# Binder design against a DUF3887 domain protein

The target is a DUF3887 domain-containing protein from Actinomycetes.

Target sequence: MHRQVLEAQESLRAAVDRARAEGRTWQEIGDVLGTTRQAAFQRFGRPVDPRTGEPMAARILPGAGDKALDLLTHLAAARFDRVREDFDATMLRELDTRALASVWAVVVGNVGTFERFGDPVVHAAGEFTVVDVLMHFEAGQSTAQVSFRREGTVAGLFLRPA

Starting binder sequence: MLSKELEKALDNFLKALDEVVSNDELSDKEFEKAFVKAKEELEKFAKQAIKDGKLFGGPEAQVAYAFQKMIDMTADEAKEFLLEMLNN

Co-folded model of the target and the binder:
Amino acid sequence: MHRQVLEAQESLRAAVDRARAEGRTWQEIGDVLGTTRQAAFQRFGRPVDPRTGEPMAARILPGAGDKALDLLTHLAAARFDRVREDFDATMLRELDTRALASVWAVVVGNVGTFERFGDPVVHAAGEFTVVDVLMHFEAGQSTAQVSFRREGTVAGLFLRPA
Amino acid sequence: MLSKELEKALDNFLKALDEVVSNDELSDKEFEKAFVKAKEELEKFAKQAIKDGKLFGGPEAQVAYAFQKMIDMTADEAKEFLLEMLNN
Repeated sequence: MHRQVLEAQESLRAAVDRARAEGRTWQEIGDVLGTTRQAAFQRFGRPVDPRTGEPMAARILPGAGDKALDLLTHLAAARFDRVREDFDATMLRELDTRALASVWAVVVGNVGTFERFGDPVVHAAGEFTVVDVLMHFEAGQSTAQVSFRREGTVAGLFLRPA
Repeated sequence: MLSKELEKALDNFLKALDEVVSNDELSDKEFEKAFVKAKEELEKFAKQAIKDGKLFGGPEAQVAYAFQKMIDMTADEAKEFLLEMLNN
């Protein structure tokens, strides 16, 4: 993302935070931004940690695109133990090597041999950094989504048709 | 094709999403609460889908991504999005 765009986005977030502090509703903010109130809240709302009552800031994990490509390179090489190296506890429990092998076999069975990655697209979703990577196969495409927690562990891995 | 449990979770989520998207009479506080409830119902749906073998990956991350995509969809569009997600 171009540096001037990032600076403008931070200025906009500060203006929205100020408008909220002044008592403006999410509907009013949405109207000004040309979005719905739910889109404005999703983008600029600061979820409160229910245990502490303090706002949580969204951040993009540095290097998330490269981390996702490394993980997906292991997946495409069927190195499923390497795919799992940075999984969080929930992911380790949900996706063992047998489950990963089965999912990968279904993808390859449907669209053939993996050929190359597209450029990763990185964005925030709540507290997570989400990386979308288009994967090109002989007979089709699939979009891989890799989601990271703020500390860098992998909290999600999802493959869907492009 | 969907289990009874997964169909119930889907219906619960779609009802909660409709409250967020369609109820213009919500106060700001009520809207934020309805928004949080819709995310919680989507998490329940994702967890049930994983239990049913229809989805793999962490439910928290799946919820965050899917919800971001669905916040401006009608209930019918969101239903189609989620059903397509399950078939992959």

Every structure and binding change here is a computational prediction, not a measurement.

Round 1. Would you call P59K, in binder helix 3, a predicted gain or loss for binding? Result: Seemingly a gain, and it becomes the working design. Pro59 lay against target Thr90, whereas Lys59 reaches target Phe158, plausibly laying its long hydrocarbon stem on the ring. Binder Tyr65 also gains contact with target His123 and Ala125, though binder Glu60 loses its salt bridge to target Arg149.

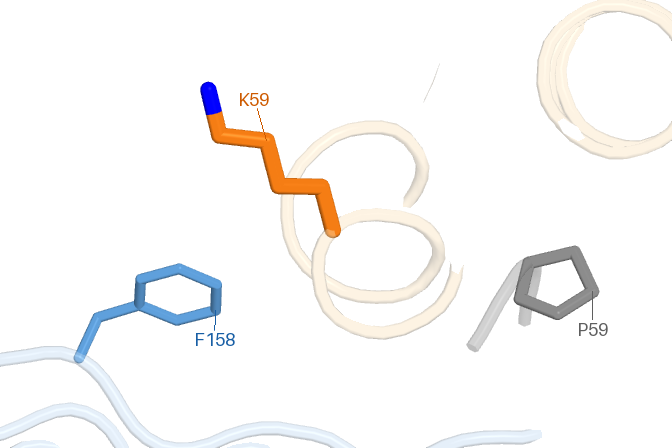
P59K near target Phe158, with the old binder laid onto the new pose, the old side chain gray, the new one orange and target residues blue. The close-ups each come from a single predicted structure, whose polar contacts are dashed; only those that persist from model to model count as bonds in the text.

Round 2. Is it true that D28Q/E60R, in helices 2 and 3, would leave predicted binding unaffected? Result: No, it would drop sharply, with no reliable pose. Asp28 had a salt bridge to target Arg20 and a hydrogen bond to the target's Trp26 backbone. Glu60 sat against target Phe128, near the like-charged Glu127. Neutral glutamine cannot keep that salt bridge, but neither change is tested alone.

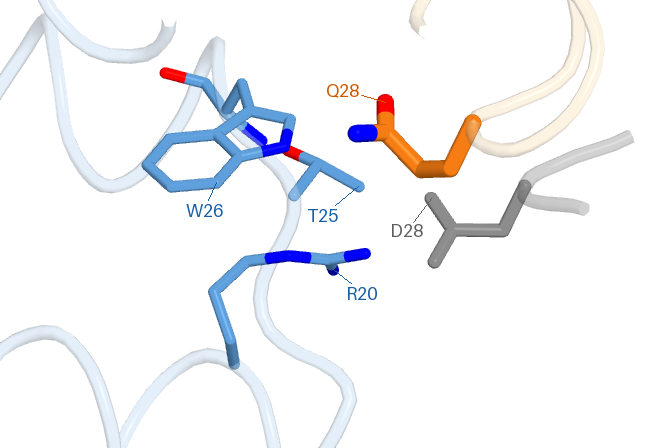
D28Q beside target Arg20, Thr25 and Trp26.

Round 3. True or false: K33Y/Q62V, in helices 2 and 3, weakens predicted binding. Result: True, greatly, and the binder cannot be placed with confidence. Lys33 had no consistent target contact, while Gln62 rested on target Phe158. Short, branched valine may suit that helical position poorly, though the tyrosine could also be responsible.

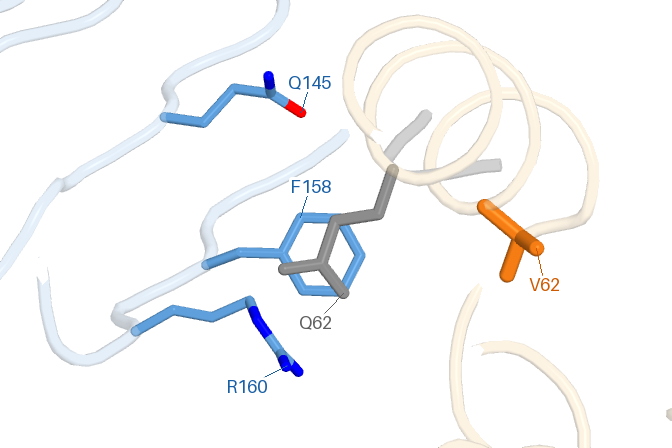
Q62V among target Gln145, Phe158 and Arg160.

Round 4. Is G58S, near the start of helix 3, a predicted gain or loss? Result: Seemingly a gain, and it joins the working design. Gly58 hydrogen-bonded to target Glu94 through its backbone alone. Ser58 keeps that bond and adds one from its hydroxyl, probably helping because it gives the carboxylate a partner while adding little bulk.

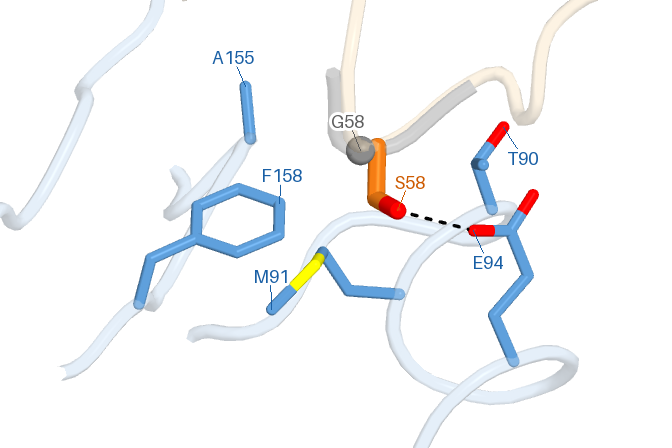
G58S among target Thr90, Met91, Glu94, Ala155 and Phe158.

Round 5. Would S58G/Q62Y, both in helix 3, leave predicted binding unaffected? Result: No, it would fall steeply. Gly58 gives up the side-chain bond to target Glu94. Tyr62 meets target Phe158 as glutamine did, but binder Lys59 loses that ring, and binder Tyr65 leaves target Ala125. Crowding by the new tyrosine may compound the loss of the hydroxyl.

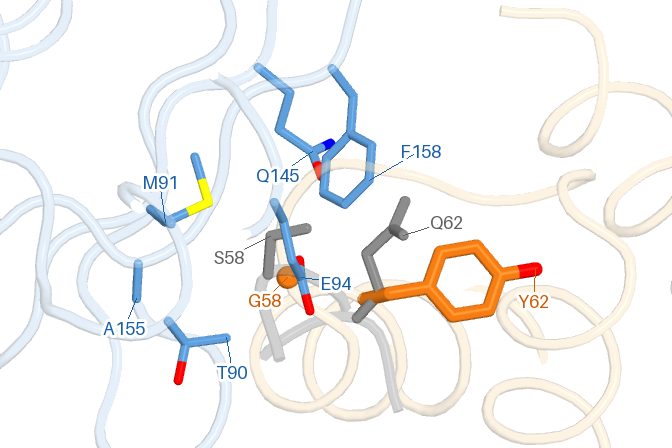
S58G/Q62Y near target Glu94, Gln145 and Phe158.

Round 6. True or false: K69E, in helix 3, weakens predicted binding. Result: False; it barely shifts, and Lys69 stays. Neither lysine nor glutamate holds a lasting target contact here, which may be why reversing the charge matters so little. Binder Asp72 picks up contacts with target Thr36 and Gln38 without evident benefit.

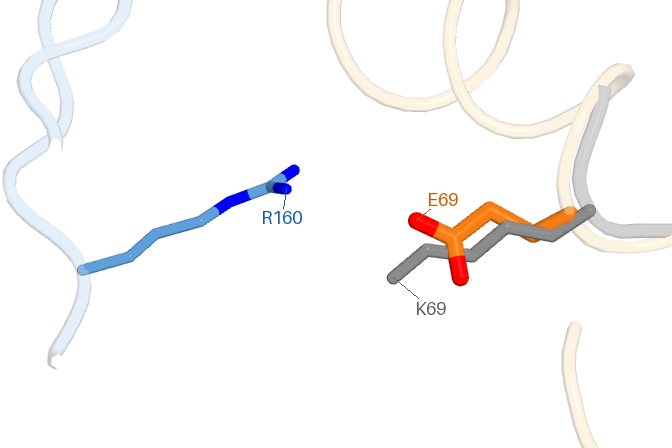
K69E near target Arg160.

Round 7. In your view, is D72N, in the loop after helix 3, a predicted gain or loss? Result: Seemingly neither, so Asp72 remains. Aspartate and the similarly sized asparagine both only graze target Thr36, suggesting that the charge contributes little.

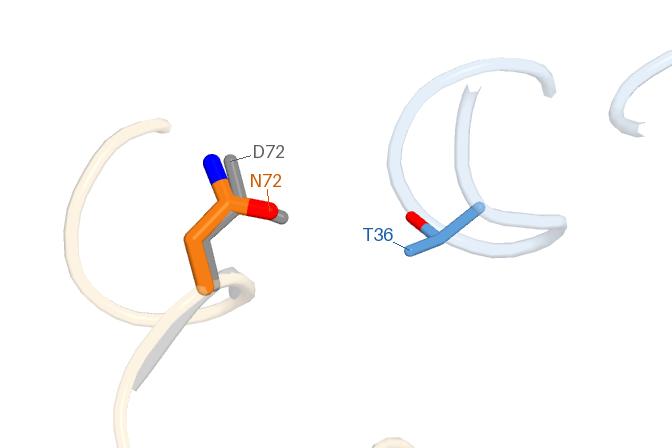
D72N beside target Thr36.

Round 8. Is it true that G57P, at the start of helix 3, would leave predicted binding unaffected? Result: No, it would drop. Pro57 touches target Thr90 but lacks the amide hydrogen needed for glycine's backbone bond to target Glu94. Binder Phe56 and the Ser58 backbone also lose Glu94, suggesting that a side chain here disturbs the local fit.

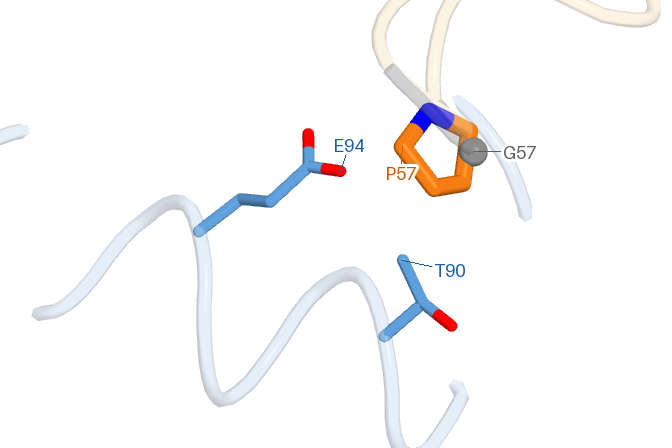
G57P beside target Thr90 and Glu94.

Round 9. True or false: A64N, in helix 3, weakens predicted binding. Result: True, by a wide margin. Asn64 keeps alanine's contact with target Ala125 and adds a hydrogen bond to its backbone. However, binder Lys59 loses target Phe158, and the Ser58 side chain loses target Glu94. The larger residue probably shifts the helix, at a cost that new hydrogen bonds do not repay.

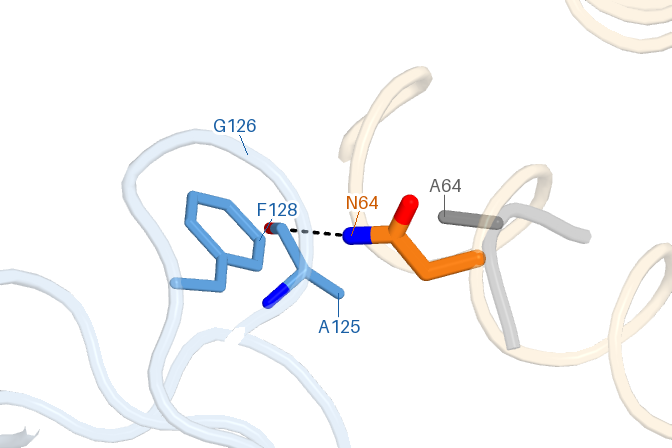
A64N against target Ala125, Gly126 and Phe128.

Round 10. Would you expect E19D/K39Y, in helices 1 and 2, to be a gain or a loss for binding? Result: A large predicted loss, with no dependable pose. Glu19 only brushed target Arg37, and Lys39 only brushed target Gln42. Such light contacts do not explain the result, and the changes cannot be separated.

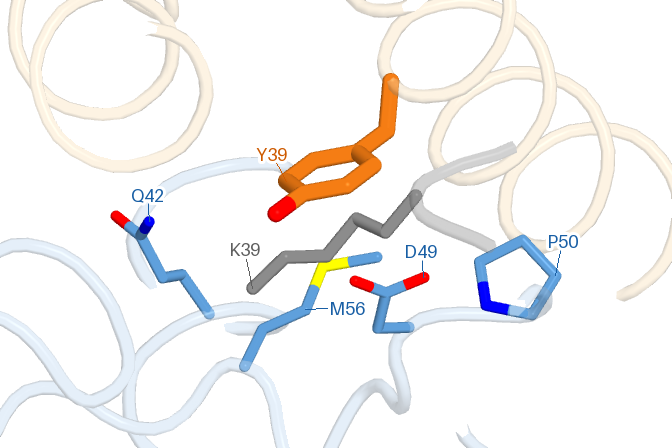
K39Y near target Gln42, Asp49, Pro50 and Met56.

Round 11. Would G57S leave predicted binding unaffected? Result: No, it would decline. Ser57 hydrogen-bonds to target Thr90, but the backbone bonds from binder positions 57 and 58 to target Glu94 disappear, as does the Phe56 contact. Serine has the amide hydrogen that proline lacks, so glycine's tiny size or backbone freedom seems to be what matters.

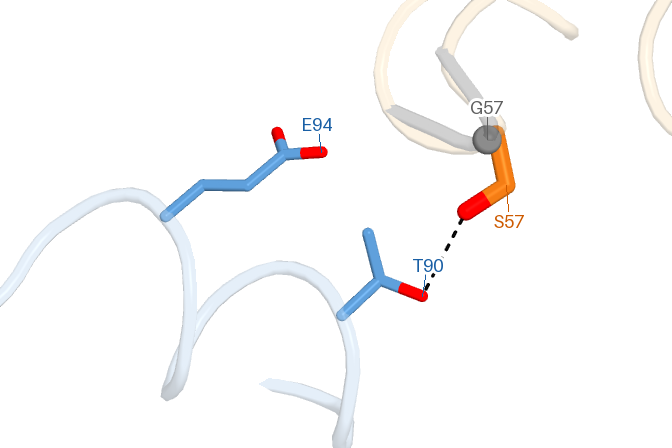
G57S beside target Thr90 and Glu94.

Round 12. True or false: F31V, in helix 2, weakens predicted binding. Result: True, severely, and no credible pose remains. Phe31 nestled among target Trp26, Arg37, Gln38 and Phe41. Valine is also hydrophobic but probably too short to fill that space, which points to the ring as an anchor.

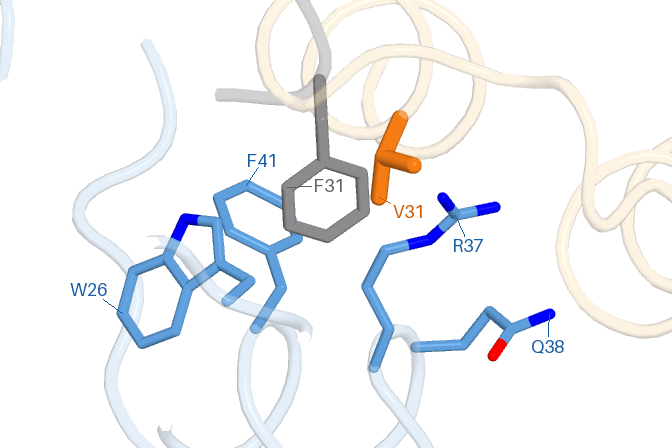
F31V among target Trp26, Arg37, Gln38 and Phe41.

Round 13. Is A64W a predicted gain or loss? Result: Seemingly a heavy loss. Trp64 extends beyond target Ala125 to Gly126 and Phe128. Meanwhile the backbones of binder Gly57 and Ser58 release target Glu94, and binder Lys59 leaves target Phe158. As with asparagine, extra bulk appears to unseat the start of the helix.

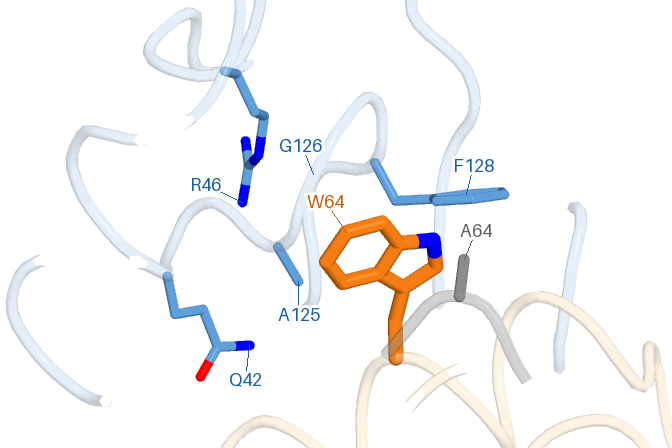
A64W near target Ala125, Gly126 and Phe128.

Round 14. Is it true that S58H would leave predicted binding unaffected? Result: No, it would drop. His58 retains the backbone and side-chain bonds to target Glu94 and adds contact with target Met91 and Phe158, while binder Phe56 loses Glu94. The contacts do not clearly explain the decline, though the ring may be too bulky here.

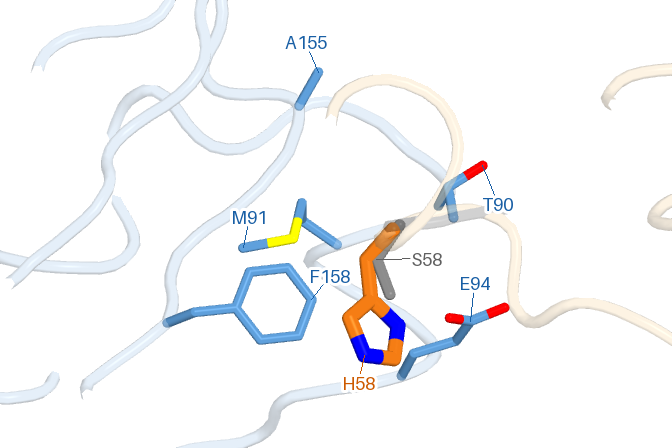
S58H among target Met91, Glu94 and Phe158.

Round 15. True or false: I50V/F56K, in helix 2 and the following loop, weakens predicted binding. Result: False, it strengthens it, and both changes enter the working design. Position 50 has no persistent target contact before or after. Lys56 lies against target Glu94 as phenylalanine did, and its positive charge may suit that acid better. Binder Val36 gains target Pro50, and binder Glu40 forms a salt bridge with target Arg51, albeit near the like-charged Asp49. The Ser58 backbone bond to Glu94 is lost. Neither change can be credited alone.

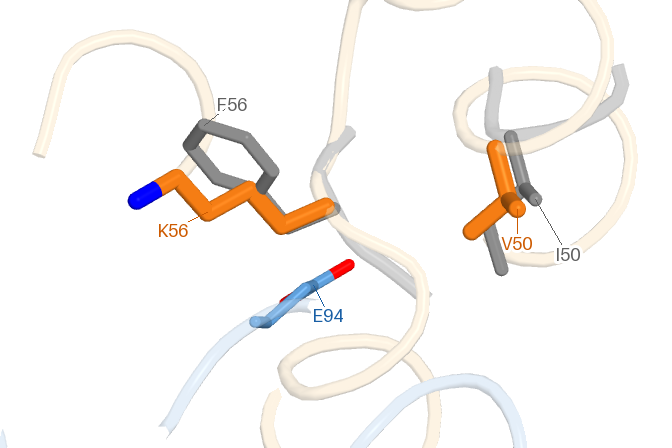
F56K/I50V, with target Glu94 shown.

Round 16. Would you now call S58G, on its own, a predicted gain or loss? Result: Seemingly a loss. A backbone bond to target Glu94 replaces serine's side-chain bond, and binder Glu40 loses its salt bridge to target Arg51. This agrees with round 4 in favoring the small hydroxyl.

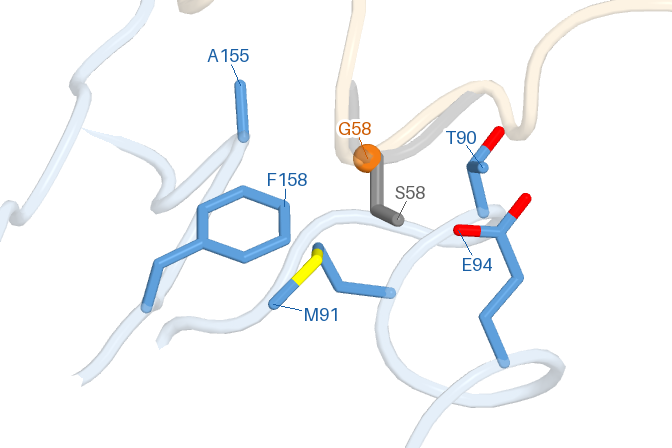
S58G among target Thr90, Met91, Glu94, Ala155 and Phe158.

Round 17. Would F35W, in helix 2, leave predicted binding unaffected? Result: Yes, essentially, so Phe35 stays. Trp35 keeps contact with target Phe41 and Gln42 and trades Gln38 for Pro47. Either aromatic ring seems able to cover this patch.

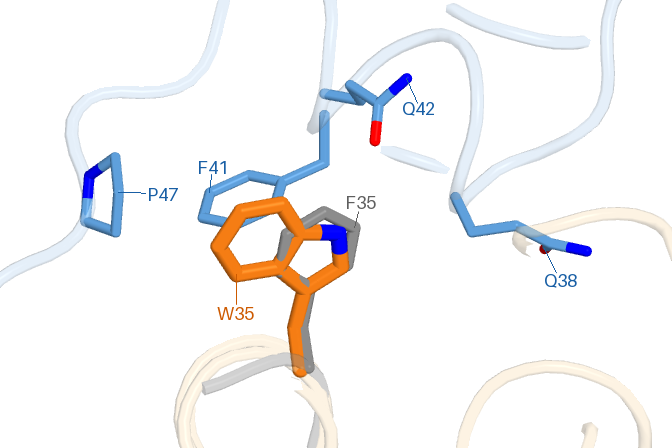
F35W among target Gln38, Phe41, Gln42 and Pro47.

The best design overall comes from round 15 and carries I50V/F56K/G58S/P59K. It has a confidently modelled interface and is predicted to bind far better than the starting binder.

Final binder sequence: MLSKELEKALDNFLKALDEVVSNDELSDKEFEKAFVKAKEELEKFAKQAVKDGKLKGSKEAQVAYAFQKMIDMTADEAKEFLLEMLNN

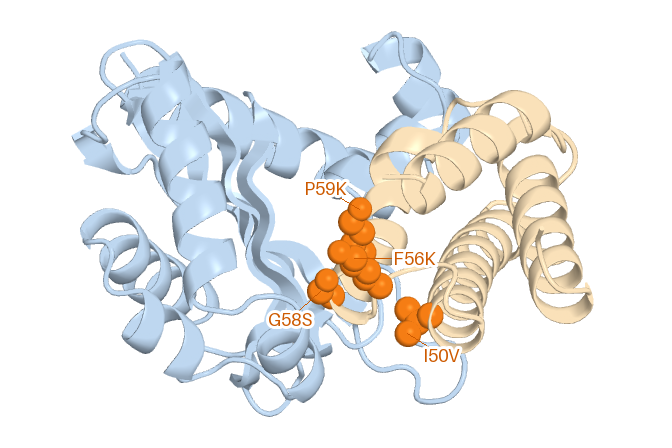
The final complex, with the target pale blue, the binder pale orange and side chains that differ from the start as orange spheres.

What does this target want from a binder? On binder helix 2, the predictions favor a large ring at 31, against target Trp26 and Phe41, and accept phenylalanine or tryptophan at 35. Binder Asp28 and Glu32 supply negative charge to target Arg20, though neither is tested alone.

Around target Glu94, the predictions favor glycine at binder position 57 and the small hydrogen-bond donor serine at 58. Lysine at 56 is supported only together with Val50. Further along helix 3, they favor Lys59 against target Phe158, which binder Gln62 also touches, and little Ala64 against target Ala125. Binder Tyr65, never varied, lies on the target strands and hydrogen-bonds to His123 and Asp132. Charge at binder positions 69 and 72 seems to matter little.

The predictions argue against shrinking the ring at 31, adding a side chain at 57, placing glycine or histidine at 58, or enlarging 64. A new local contact is no guarantee of better predicted binding, especially when it costs the binder its hold on target Glu94.